Q: The target is a DegV family protein from Bacillaceae: MNVAVITDSTSYIPQTIRNEMNIHMIPLSVVFGTQSYQEETDITTEEFYKKVKENEQLPKTSQPSIGLITEKLKELAVKGFDQAIFITLSSGISGTFQSVVTAETIVEGIEVHPFDSEISCMAQGFYVLEAAEMAAQGHDAEPIIQRLHAIKASMRAVFMADDLTHLHRGGPIKWYTGINWQYAPG

The starting design is a 66-residue minibinder: MRIETRRYTEAQARELLRAAGRRGDRIGEWERKYYSLFFVFDPQNRLTALYMVWRDGSAVAEEYHN

The predicted pose of the binder on its target:
Amino acid sequence: MNVAVITDSTSYIPQTIRNEMNIHMIPLSVVFGTQSYQEETDITTEEFYKKVKENEQLPKTSQPSIGLITEKLKELAVKGFDQAIFITLSSGISGTFQSVVTAETIVEGIEVHPFDSEISCMAQGFYVLEAAEMAAQGHDAEPIIQRLHAIKASMRAVFMADDLTHLHRGGPIKWYTGINWQYAPG
Amino acid sequence: MRIETRRYTEAQARELLRAAGRRGDRIGEWERKYYSLFFVFDPQNRLTALYMVWRDGSAVAEEYHN
Repeated sequence: MNVAVITDSTSYIPQTIRNEMNIHMIPLSVVFGTQSYQEETDITTEEFYKKVKENEQLPKTSQPSIGLITEKLKELAVKGFDQAIFITLSSGISGTFQSVVTAETIVEGIEVHPFDSEISCMAQGFYVLEAAEMAAQGHDAEPIIQRLHAIKASMRAVFMADDLTHLHRGGPIKWYTGINWQYAPG
Repeated sequence: MRIETRRYTEAQARELLRAAGRRGDRIGEWERKYYSLFFVFDPQNRLTALYMVWRDGSAVAEEYHN
């Protein structure tokens, strides 16, 4: 099957990497007072920090509308995708996951597989990258979703134990301490 | 625990990581094809930050506050 991998803007994957890995993104909105901007499409990082400084208050974010989600899913169906895996930030801090579940009941022509990452935004990005790699290798949505659940169990062990030994993919971890910090990357 | 997310350039992120190392933090780097993930542990071995540095020169950090 032809599998689309979709995420929201909180995964923090740069557009150049998303394009290379064929990752689709639906932005959250950033609200400064009464003004709303779609994250990563309407406002650059530089513009964002300038507005924070000018307004002297923290901006709010809002989840994507169900309409935006359904429009993206219909677009992907027309493009010939058979399945969509939609990886959202934690349902504990955003309604985005529930909006995707609702969109699944509305949209026809594509199988929608919502995945609640249940974690902070950067770990969400890790799920998205893994899913995109598996989709590029020709895996269907079911084995990809099963892999993501396995990763979720491993990631909880890392955060709870402060221990990186459960991350077995991606090669060795390089450690920097006081003596060798001068050789740190970059 | 409160989580704060900040965007950086790669150069900014790497300087912050070097500064953390100078302060005595322990830093782990997991290098991947398109990015490096950095784990920052304080001297009490608590995870205090994650840095993701992308090959396109952008970066983002998640800071954990108690």

Where do they meet?

A: The binder's strands cover a largely hydrophobic target surface that includes Met122, Phe126, Leu129 and Leu167, and one pairs with the target's strand at Lys174 and Tyr176. All structures and binding outcomes here are computed from models, not measured. Each round compares one binder mutation with the incumbent, the best design so far.

Q: Could Y51F cost the binder some of its grip?

A: No, the predicted grip stays about the same. Tyr51 only grazes the target's Met122, so its hydroxyl may matter little, though the pose with Phe is uncertain.

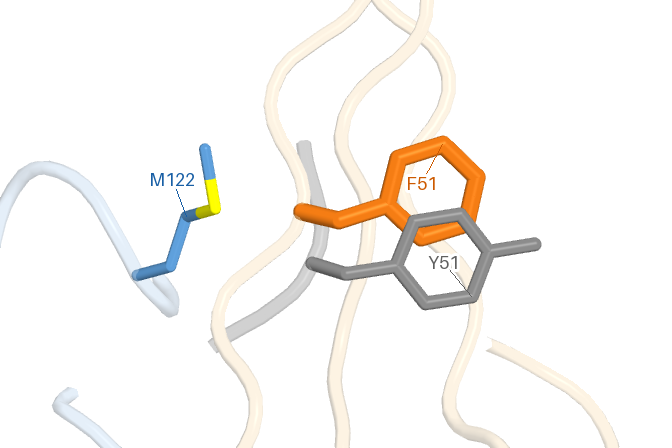
Y51F beside the target's Met122, with the old side chain gray, the new one orange and target residues blue. Each close-up shows one of several predicted models, with close polar atoms joined by dashes; only those that persist from model to model count as bonds in the text.

Q: What's the effect of G28Y?

A: Neutral, as modelled. Gly28 brushes the target's Ile173, Lys174 and Trp175, while Tyr packs against Leu164, Ile173 and Trp175. The binder's Arg26 and Phe41 lose Trp175, however, so the ring may merely trade one contact for another.

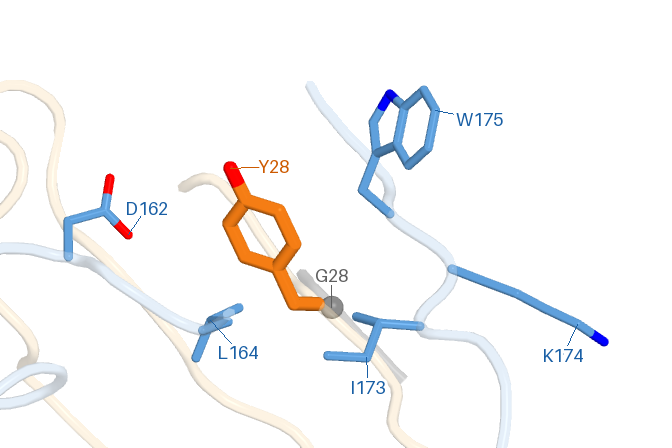
G28Y with the target's Leu164, Ile173 and Trp175.

Q: What does M52F do to binding?

A: It strengthens predicted binding. On the binder's fourth strand, Met52 packs only against the target's Met122; Phe also reaches Phe126 and Leu129. The binder's Leu37 gains Phe126 too, although Trp30 loses some contacts. The broad ring probably fills this hydrophobic patch better. This becomes the incumbent.

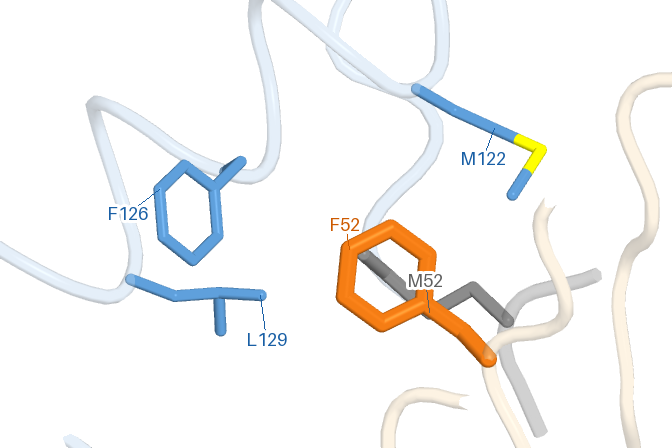
M52F with the target's Met122, Phe126 and Leu129.

Q: Is L47R a favourable change?

A: Yes, strongly favourable in the prediction. Leu47, on the same strand, rests on the target's Phe159, yet Arg makes no lasting target contact. Elsewhere, the binder's Ile3, Trp30 and Phe41 pick up the target's Ile119, Ile173 and Val158, respectively. The benefit may be indirect, through how the binder sits. The incumbent now carries M52F/L47R.

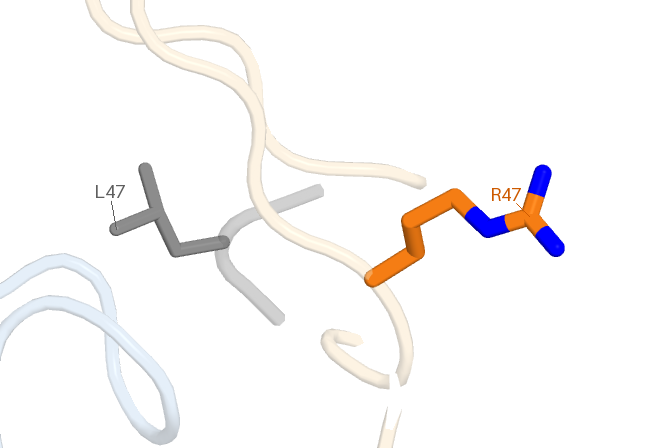
L47R, with the old binder laid onto the new pose and no target residue close enough to draw.

Q: Could E10D loosen the grip?

A: No, the computed grip holds. Glu10, in the binder's helix, has no stable target contact, and Asp just skims the target's Gly186. The charge is unchanged, and so is the incumbent.

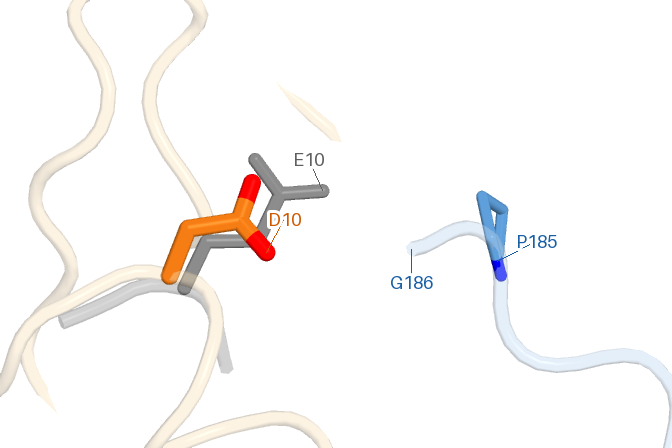
E10D near the target's Pro185 and Gly186.

Q: How does I3T affect binding?

A: Neutral, by prediction. Ile3, on the first strand, packs against the target's Ile119, and the smaller, polar Thr lets go. That contact seems dispensable, but with no gain, Ile stays.

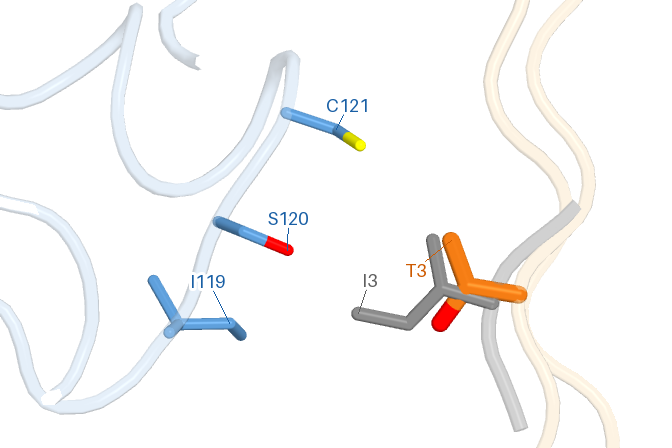
I3T with the target's Ile119, Ser120 and Cys121.

Q: What does L37Y do?

A: It greatly weakens predicted binding. Both side chains reach from the third strand to the target's Phe126. With Tyr, the binder's Phe41 loses Val158 and Trp175, and its Trp54 loses Met122, despite new contacts elsewhere. The larger, hydroxyl-bearing ring may disturb the surrounding packing.

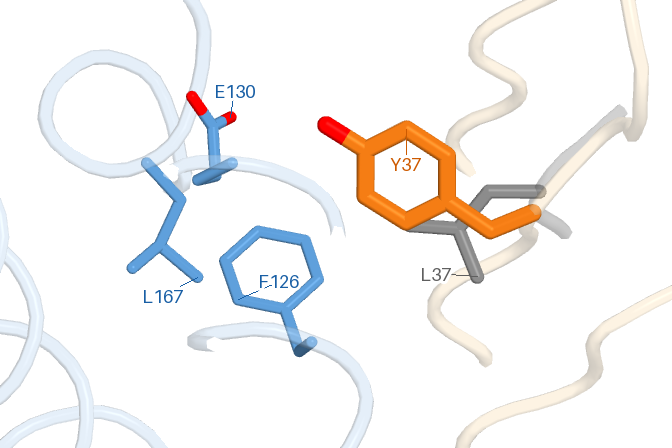
L37Y with the target's Phe126, Glu130 and Leu167.

Q: Would R14I be favourable?

A: Neither favourable nor harmful, as modelled. The helix residue Arg14 hardly touches the target's Gly186, while Ile packs against Tyr183. New backbone hydrogen bonds reach the target's Gly178 and Ile179, but the binder's Glu29 loses a hydrogen bond to Tyr176. The changes may offset each other, and Arg stays.

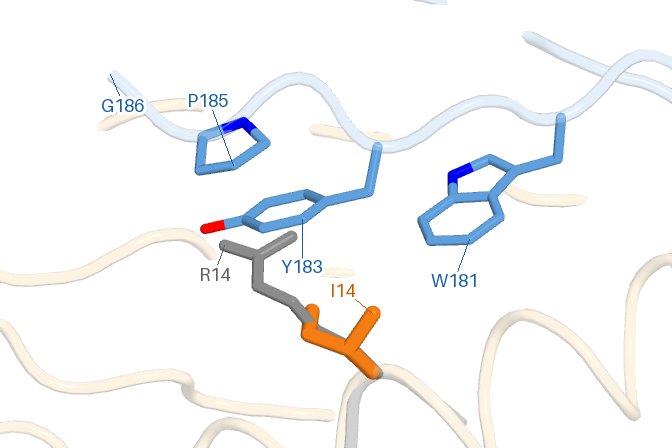
R14I with the target's Trp181, Tyr183 and Gly186.

Q: Could R32A cost some grip?

A: Yes, the predicted grip loosens sharply. From a binder loop, Arg32 forms salt bridges with the target's Glu130 and Glu133. Ala can form neither, which is the likely cause, although this variant has no reliable pose.

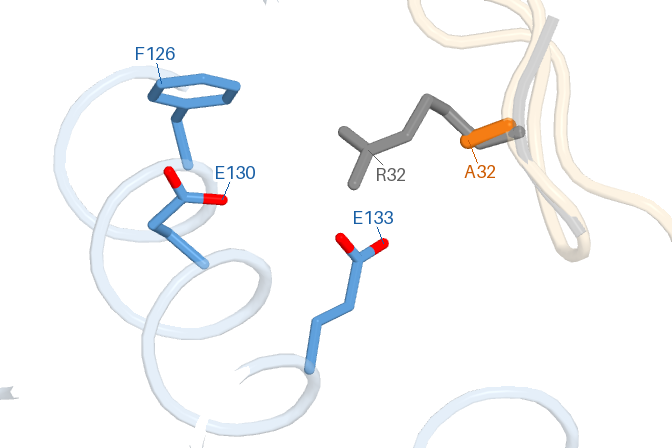
R32A with the target's Phe126, Glu130 and Glu133.

Q: What's the effect of R26K?

A: Neutral, in the model. On the second strand, Lys keeps Arg's salt bridge with the target's Asp162 and its packing against Trp175 and Thr177. Either long, positive side chain seems to serve, and Arg remains.

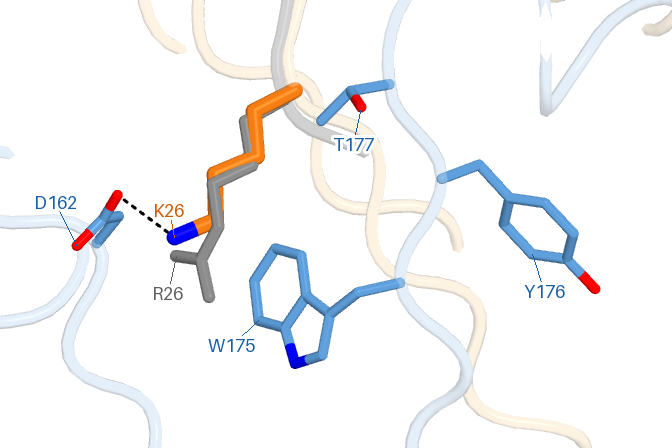
R26K with the target's Asp162, Trp175 and Thr177.

Q: What happens to binding with R47Q?

A: It is predicted to weaken greatly. Unlike Arg, Gln packs against the target's Met160, but the binder loses its contacts with Ile119 and Val158 and its salt bridge to Asp162, while gaining others. Leu and Gln both touch the target and both fare worse than Arg. Positive charge may matter, but the contacts don't establish why.

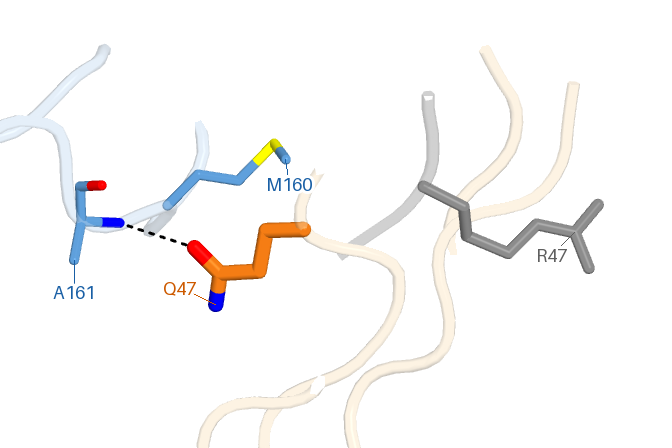
R47Q near the target's Met160 and Ala161, with the old binder laid onto the new pose.

Q: Does S58K count as favourable?

A: No, it is computed to be highly unfavourable. Ser58, on the fifth strand, lightly touches the target's Pro14. Lys adds length and charge, but its pose is too uncertain to show the cause.

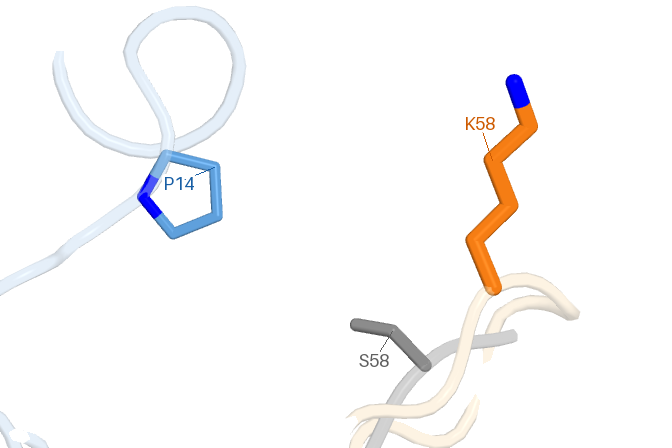
S58K beside the target's Pro14.

Q: Might L17W cost the binder some grip?

A: Yes, the modelled grip loosens. In the binder's helix, Leu17 packs against the target's Trp181 and hydrogen-bonds to it through the backbone. Trp meets Tyr176 and Ala184 instead, and the binder's Arg18 and Ile27 also lose Trp181. The bulky ring probably displaces that target residue.

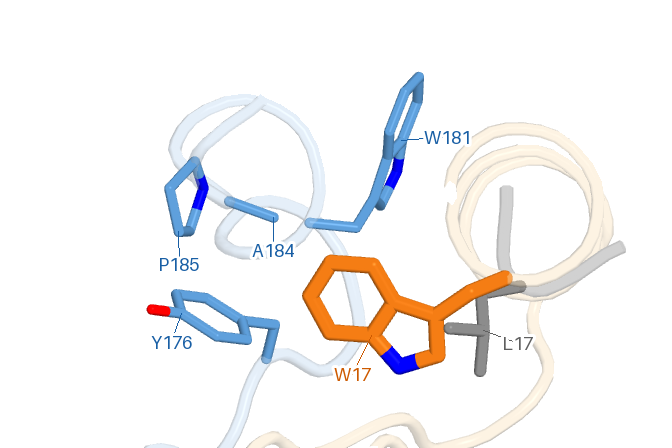
L17W with the target's Tyr176, Trp181 and Ala184.

Q: And the effect of F52I?

A: Negative, and heavily so in the prediction. Ile keeps the target's Met122 but gives up Phe126 and Leu129, and the binder's Arg32 ends up near the like-charged Arg169. As with Met, hydrophobicity alone seems insufficient without the ring's reach.

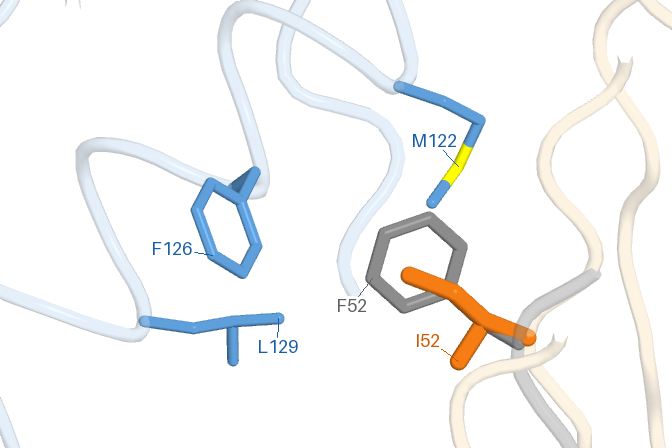
F52I with the target's Met122, Phe126 and Leu129.

Q: What does S58L do to binding?

A: It sharply weakens predicted binding. Ser's light touch on the target's Pro14 goes, and Leu finds no consistent partner. Since Lys also fares badly, the position may need a small residue, though the contacts don't show why.

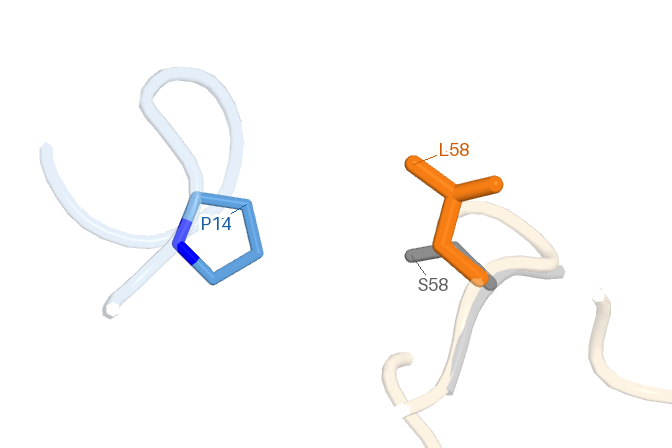
S58L beside the target's Pro14.

Q: Can you say whether N45V is favourable?

A: Yes, favourable, as predicted. The loop residue Asn45 grazes the target's Met160, while Val makes no steady contact. The binder's Phe41 moves from Val158 to Met160, Ile27 packs against Tyr176, and Arg26 swaps its Asp162 salt bridge for a hydrogen bond to Ala161's backbone. Val may help by reshaping the loop, and it joins the incumbent.

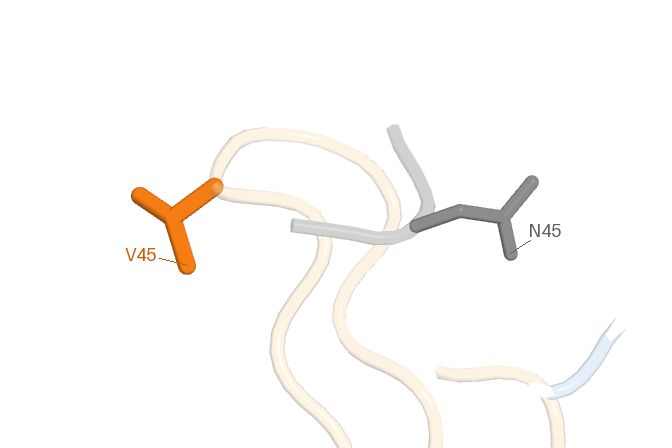
N45V, with the old binder laid onto the new pose and no target residue close enough to draw.

Q: Which design is best overall?

A: The one carrying N45V/L47R/M52F, predicted to bind far better than the start, with a confidently modelled interface: MRIETRRYTEAQARELLRAAGRRGDRIGEWERKYYSLFFVFDPQVRRTALYFVWRDGSAVAEEYHN

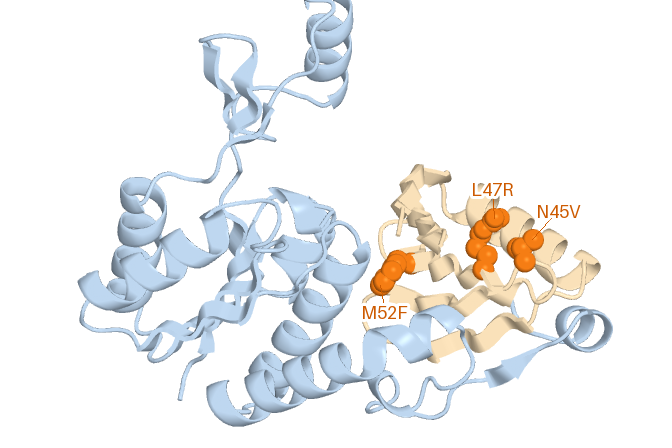
The final complex, with the target pale blue, the binder pale orange and the mutated side chains as orange spheres.

Q: What does this target want from a binder?

A: The predictions favor hydrophobic cover for the target's Met122, Phe126 and Leu129, with Phe at binder position 52 and Leu at 37, flanked by Trp30 and Trp54. They favor Arg32 facing the target's Glu130 and Glu133, and Leu17 against its Trp181. The binder's Ile27 and Glu29 maintain backbone pairing with the target's Tyr176 and Lys174. Arg47 and Val45 are preferred even without steady target contact, as is a small Ser at 58.

The models argue against bulky aromatics at binder positions 17 and 37, replacing the ring at 52, removing the charge at 32 or 47, and enlarging 58. Extra contacts alone, as at 14 and 28, need not improve predicted binding.